# Reshaping a nanobody against an Anaerotignum universal stress protein

A cysteine on a short strand, followed by two leucines and flanked by charged side chains, marked the site on this target, a universal stress protein family member from Anaerotignum. The binder was a nanobody, and both chains are numbered sequentially as shown. Every structure and binding effect here was computed, not measured.

Target: MKTKKENILVLVTAGKESKRFMELAKDAAKAGNGDLYILHVAQGENILESGEMYEMQRLANYGCRLGGQVCLCCEQDVAAYISRFAREKDITGVLLEPPVKKEKKSIWKELLERIAALLPPGTCLLSERELAAAAV

Starting nanobody: QVQLVESGGGLVQAGGTLKLSCAASGSNTRPIEMAWYRQAPGKQRELVASITWLHATTYADSVKGRFTISKDNAENTLYLRMNSLKPEDTAVYYCKATLNEYLELPDYWGQGTQVTVSS

In silico complex, binder last:
């Protein structure tokens, strides 16, 4: 019977936890014999600070060193973009790094709910706990 | 909304074999974990076996070596193959699906299927 590949997409925020989330996604992709995709989506047309752009480049370089395909984009409908990405790249697991700021958590949950509604049927919305279980 | 429908239960003699099925429908995303639980009269519902989306499995000690959990992702169906059945395995067997914890959604349960093992 053919072994199914588990292609993993991780959405990162360029924060302190982004490298750890990329590593968790890498481990899950390796365990599932699949490819790693790393995505950062900028909100709206906001101009990134020069320091933030530098950190984005550092994270992108780190993602590439992990063997991941790194994508940086600006989208108004993040959930729709992720859904299309998941179909185009045969993504089977999606991990979203939560925001650091407390006041953004309600927006985050709305995003999670919309992603869950739009993902292809074969794609699982993952949590940090799910990825840790896969590493064991 | 996820809907879970169990089938395959019934009456069987000790030493016999049954295969339980749980068809999952209605979800746009794959559950992170699916499991079989059972509940005998007067007892608490207990875990029988679980399987994660990466196919890692866990079994209760009382069923190890006799029961096998598996999942067909293409048909979105969970199975439990039960060999060497004992009267102690008599219970209602429930299918459970766990969705992503970030969504704070409750776990989904099936209605259950009765398994009765006679001596």
């Amino acid at each position: 019977m053919k072994t199914k590949k588990e292609n993993i997409l991780v959405l990162v925020t360029a924060g302190k936890e982004s490298k750890r989330f990329m590593e968790l996604a890498k481990d899950a992709a390796k365990a599932g014999n699949g490819d790693l995709y790393i995505l950062h989506v900028a909100q709206g047309e906001n101009i990134l600070e020069s320091g933030e752009m530098y950190e984005m480049q550092r994270l992108a370089n780190y993602g590439c060193r992990l063997g991941g395909q790194v994508c940086l984009c600006c989208e108004q409908d993040v959930a729709a973009y992720i859904s299309r990405f998941a179909r185009e790249k045969d993504i089977t697991g999606v991990l979203l790094e939560p925001p650091v700021k407390k006041e953004k958590k309600s927006i985050w949950k709305e995003l999670l709910e919309r992603i869950a509604a739009l993902l292809p049927p074969g794609t699982c919305l993952l949590s940090e706990r799910e990825l840790a279980a896969a590493a064991v | 909304q996820v809907q879970l429908v169990e089938s395959g239960g019934g009456l069987v003699q000790a030493g016999g074999t049954l295969k339980l099925s749980c068809a999952a429908s209605g979800s746009n995303t794959r559950p992170i974990e699916m499991a079989w639980y059972r509940q005998a009269p007067g007892k608490q519902r207990e875990l029988v076996a679980s399987i994660t989306w990466l196919h890692a499995t866990t079994y209760a000690d009382s069923v190890k070596g006799r029961f096998t959990i598996s999942k067909d992702n293409a048909e979105n169906t969970l199975y439990l193959r039960m060999n060497s059945l004992k009267p102690e395995d008599t219970a209602v067997y429930y299918c459970k699906a766990t969705l992503n914890e970030y969504l704070e959604l409750p776990d989904y349960w099936g209605q259950g299927t009765q398994v009765t093992v006679s001596s």

That cysteine, target C124, lay against binder R30 and I32 in CDR1 and W53 in CDR2. CDR3 ran along target L125 to R129 and reached the helix bearing L112 and A116. Each round mutated the best design so far, the template.

## Round 1: R30M, I32Y and Y102R

With R30M, I32Y and Y102R in place, the nanobody was predicted to bind worse. Methionine could not keep R30's salt bridge to target E6, tyrosine added bulk beside target C124, and arginine replaced a ring lying against target L112. No reliable pose emerged to separate these effects, and the template stayed.

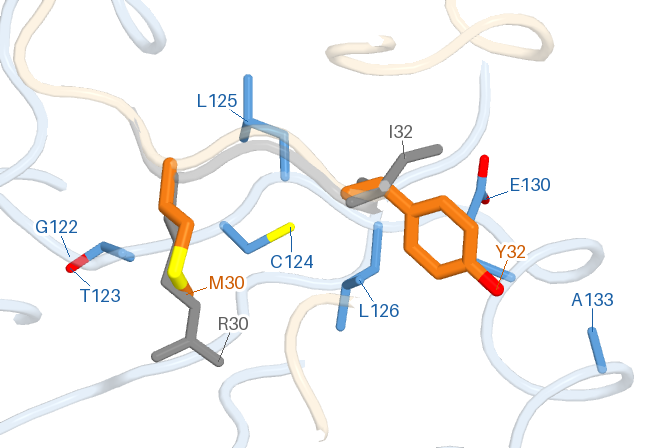
R30M and I32Y near target C124 and E130, with old side chains gray, new ones orange and target residues blue. Throughout, dashed lines are the polar contacts of just the one model drawn; the text follows the consensus of the predictions, so the two can differ.

## Round 2: I32G and E101P

Swapping in I32G and E101P gave a weaker predicted binder, which was dropped. Glycine removed the side chain resting on target C124 and E130, while proline removed a CDR3 salt bridge to target R129. Either loss could have mattered, but the variant could not be placed with confidence.

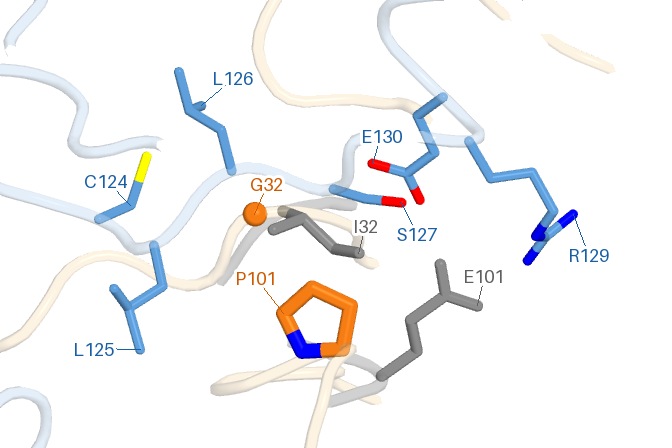
E101P and I32G beside target C124, S127, R129 and E130.

## Round 3: P31T

Relative to the template, P31T seemed to disfavor complex formation in the model and was not kept. This CDR1 proline only grazed target C124, and the variant's pose was uncertain, so contacts did not explain the loss. Perhaps the ring held the loop in shape.

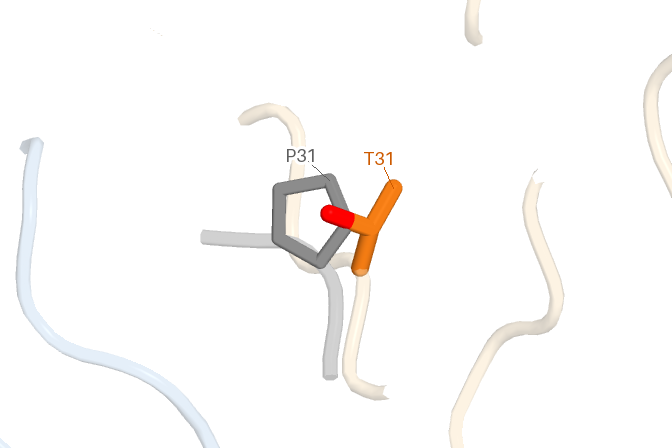
P31T, with no target residue near enough to draw.

## Round 4: I32V

The I32V variant was predicted to engage the target far more strongly and became the template. Isoleucine had touched target C124 and E130, whereas valine, one carbon smaller, touched only E130. Binder N100 gained packing against target L126 and S127, and binder Y102 reached target P98.

In exchange, binder R30 lost its salt bridge to target E6 and its backbone hydrogen bond to target T123, and binder W53 left target C124. The smaller side chain may have let CDR3 settle closer to the strand.

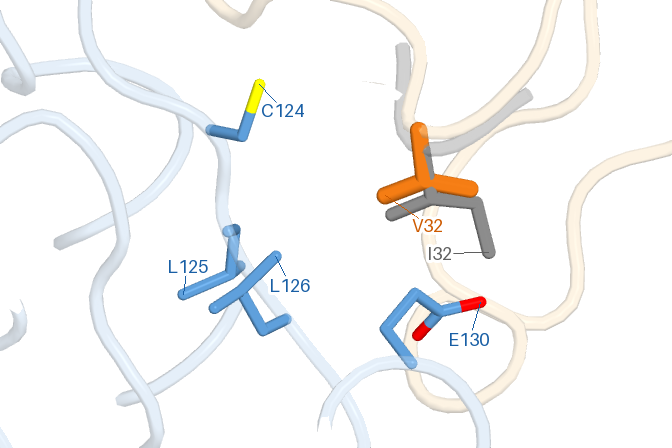
I32V beside target C124, L125, L126 and E130.

## Round 5: E101D

Predicted binding was impaired under E101D, so glutamate stayed. Aspartate still paired with target R129, but it lost the packing on target S127 and R129 and put its charge near target E130. Binder N100 also lost a hydrogen bond to the target L126 backbone. Shorter reach and repulsion probably outweighed the return of the binder R30 and W53 contacts shed in round 4.

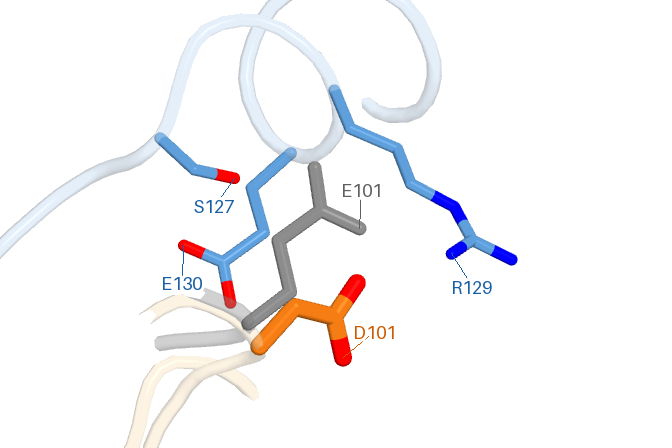
E101D beside target S127, R129 and E130.

## Round 6: R30Y, L54W and N100H

R30Y, L54W and N100H left the nanobody a far weaker predicted binder and were discarded. In the template, R30 lay on target C124, L54 on target E6 and A134, and N100 hydrogen-bonded to the backbone of target L125 and L126. A new ring in every CDR may have spoiled that fit, though there was no trustworthy pose to check.

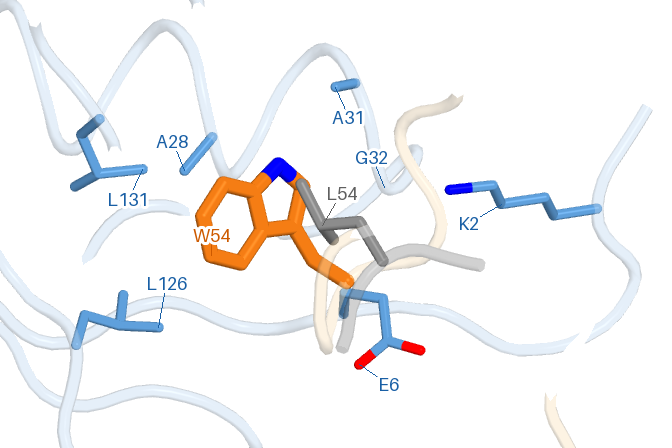
L54W among target E6, A28, A31 and L131.

## Round 7: T98R

With T98R in place, the nanobody was expected to bind better, and the mutation was carried forward. Threonine had made no lasting contact from CDR3. Arginine formed a salt bridge with target E130 and lay against target R129 despite their like charges. Binder T29 also gained target A116 and L119, and binder R30 recovered its bridge to target E6, so the benefit may have been distributed.

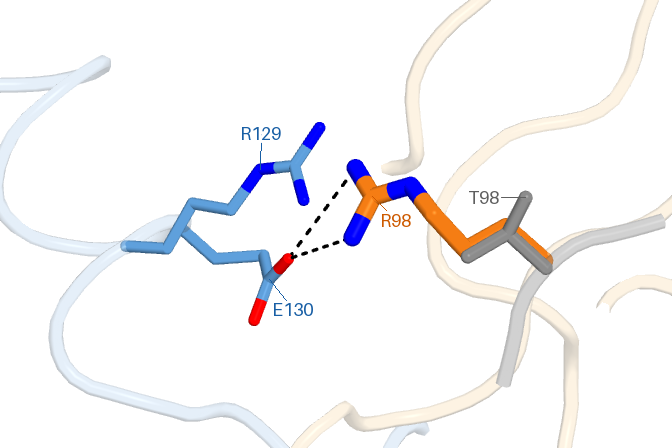
T98R beside target R129 and E130.

## Round 8: T29L, T52N and Y102R

Introducing T29L, T52N and Y102R produced a stronger predicted binder and a new template. In CDR1, L29 kept target A116 and L119 and added L125, a patch suited to an aliphatic side chain. CDR2 position 52 made no stable contact before or after. Binder R102 gave up tyrosine's contacts with target P98, W108 and E128 for a salt bridge to target E97, while binder R98 lost its bridge to target E130. No single mutation could be credited.

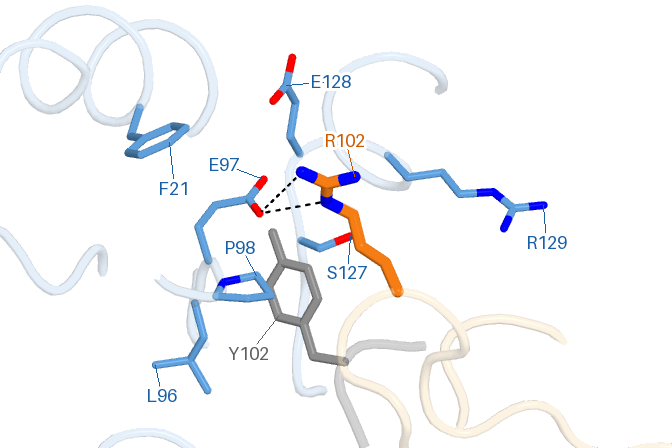
Y102R near target E97, P98, S127 and E128.

## Round 9: V32Y

Compared with the template, V32Y was computed to strongly disfavor the complex and was rejected. Valine had by now fitted against both target C124 and E130, while tyrosine yielded no dependable pose. Since even isoleucine had done worse than valine, space here was probably tight.

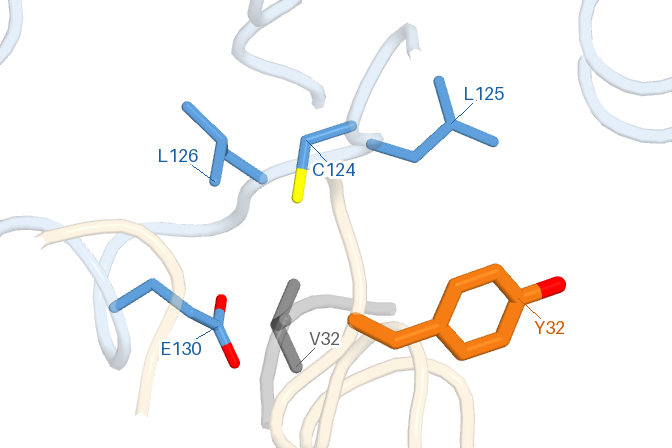
V32Y laid onto the earlier design's pose, beside target C124, L126 and E130.

## Round 10: L29D

The L29D variant engaged the target far less strongly in the prediction, so leucine stayed. It had covered target A116, L119 and L125, whereas aspartate merely brushed A116. A carboxylate is costly to strip of water against a nonpolar patch, which likely explained much of the loss. Binder R102 also lost its bridge to target E97.

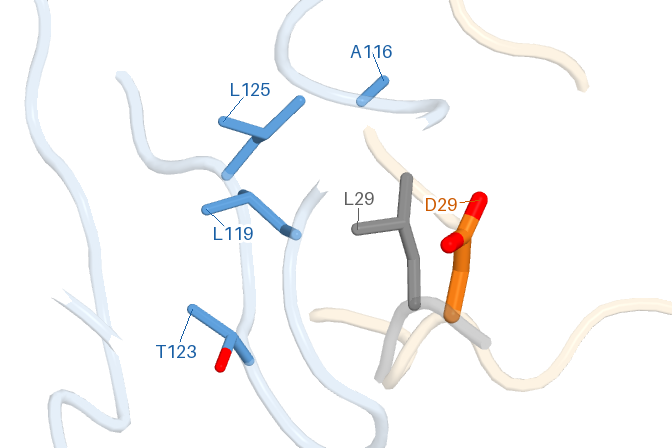
L29D near target A116, L119 and L125.

## Round 11: P31I

Modelled binding was severely impaired under P31I, and the template was unchanged. Proline had scarcely met target C124, and the variant had no convincing placement. With both a polar and a nonpolar replacement faring worse, a role in restraining the CDR1 backbone looked more likely.

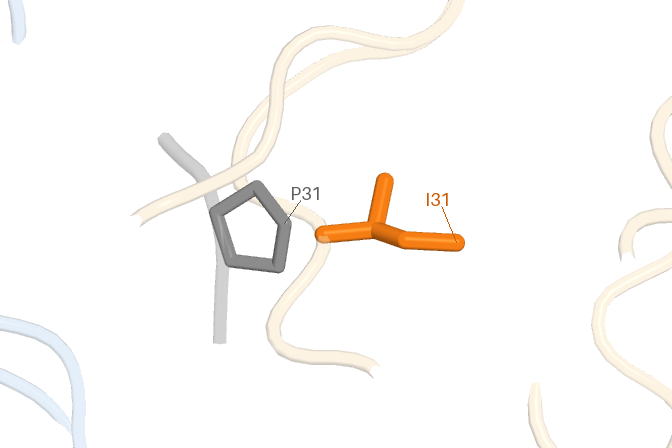
P31I, with no target residue within drawing distance.

## Round 12: E101M, R102Y and P106V

E101M, R102Y and P106V, all in CDR3, made for a weaker predicted binder and were set aside. The salt bridges from binder E101 to target R129 and from binder R102 to target E97 disappeared. The tyrosine lay on target K109 and E113, and binder position 106 still made no steady contact. Binder N100 also lost its hydrogen bond to the target L125 backbone, so several polar losses may have added up.

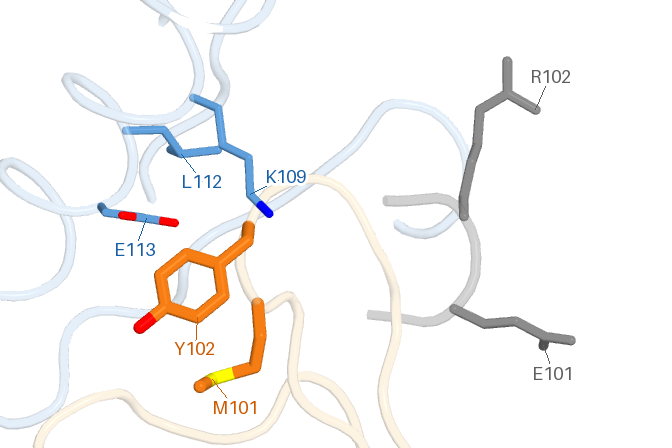
R102Y and E101M with target K109, L112 and E113, the old binder laid onto the new pose.

## Round 13: R98Q and L103V

With R98Q and L103V in place, the nanobody was predicted to bind better, and both entered the template. Glutamine replaced a like charge near target R129 with a hydrogen bond to target E130. Binder L103 had touched target L96, P98, W108, L125 and S127, while valine sat on the target helix at K109 and L112.

Binder L105 gained target R129, although binder R102 lost its bridge to target E97. Relief of repulsion and CDR3 repacking were both plausible causes, and neither was tested alone.

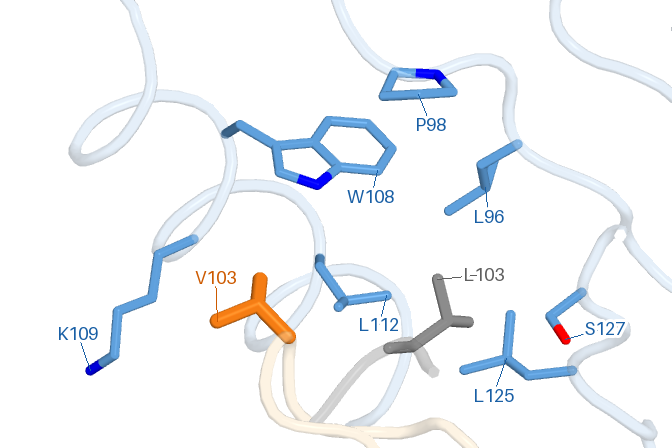
L103V among target P98, W108, K109, L112 and L125.

## Round 14: W53L

Swapping in W53L gave a far weaker predicted binder, so tryptophan stayed. Its indole had spanned target E6, I8, A28, C124 and L126. Leucine, though hydrophobic, was probably too small to cover that surface, and the variant's pose was unresolved.

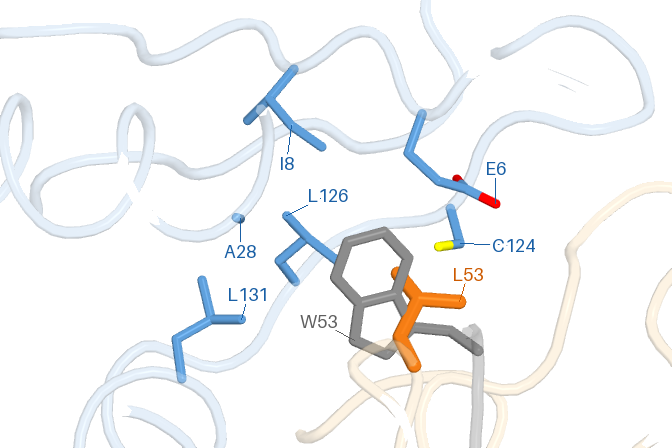
W53L near target E6, I8, A28, C124 and L126.

## Round 15: H55N, N100I and V103I

Relative to the template, H55N, N100I and V103I seemed to greatly disfavor the modelled complex and were dropped. Binder I100 lay along target L125, L126 and S127, but its side chain could not make asparagine's hydrogen bonds to the target's L125 backbone and E130. Binder N55 lost a faint touch on target K2, and binder I103 traded target L112 for W108. The missing hydrogen bonds were the likeliest cause, though not an isolated one.

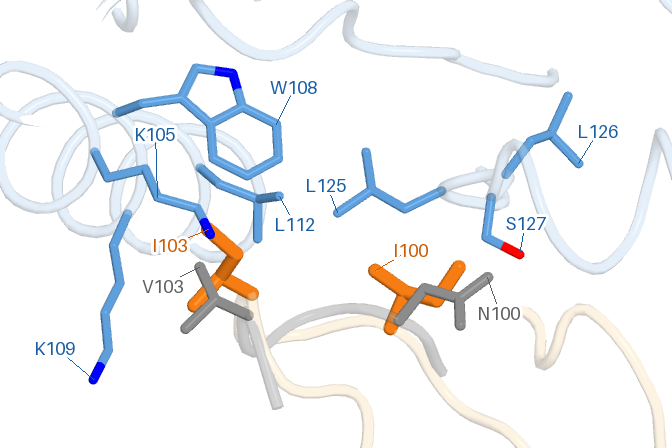
N100I and V103I near target W108, K109, L125 and L126.

## Round 16: L54R, H55D and L105W

The L54R, H55D and L105W variant was predicted to engage the target far less strongly and was not kept. The pose shifted. Binder R54 kept target A31 but exchanged E6 for A134, and binder D55 only skimmed target K4. Binder W105 lay on target E113, A116 and L125 instead of R129. New CDR3 salt bridges to target E128 and R129 apparently did not compensate for binder W53 losing target A28 and binder N100 losing its bond to target E130.

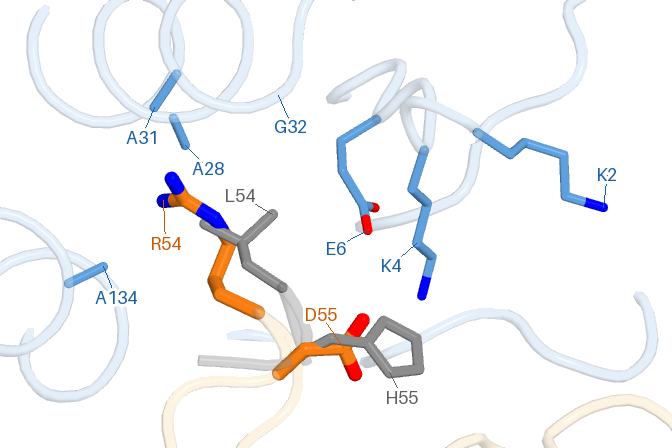
L54R and H55D near target K2, K4, E6, A31 and A134.

## The design with T29L, I32V, T52N, T98Q, Y102R and L103V

The best design came from round 13. It was predicted to bind far better than the start, with a confidently modelled interface.

Final nanobody: QVQLVESGGGLVQAGGTLKLSCAASGSNLRPVEMAWYRQAPGKQRELVASINWLHATTYADSVKGRFTISKDNAENTLYLRMNSLKPEDTAVYYCKAQLNERVELPDYWGQGTQVTVSS

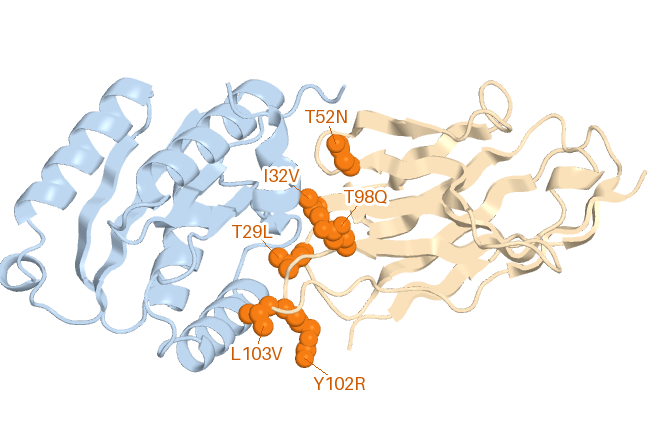
The whole final complex, with the target pale blue, the binder pale orange and side chains that differ from the start as orange spheres.

## What this target wants

The predictions favored closely sized nonpolar side chains around the target's C124 to L126 strand. Single mutations gave the firmest evidence: a broad tryptophan at binder position 53, a small valine at 32, leucine at 29 against target A116, L119 and L125, and proline at 31, probably for loop shape.

The favored polar contacts came from binder R30, to target E6 and nearby backbone, and from the neutral amides of binder Q98 and N100, to target E130 and the L125 backbone. Binder V103 covered the target helix at K109 and L112. These preferences were less certain because they came from combined mutations.

The predictions argued against charge at binder position 29, a ring at 32, replacing P31, shrinking W53 or shortening E101 to aspartate. They also gave no reason to chase salt bridges at the expense of the fit along the strand.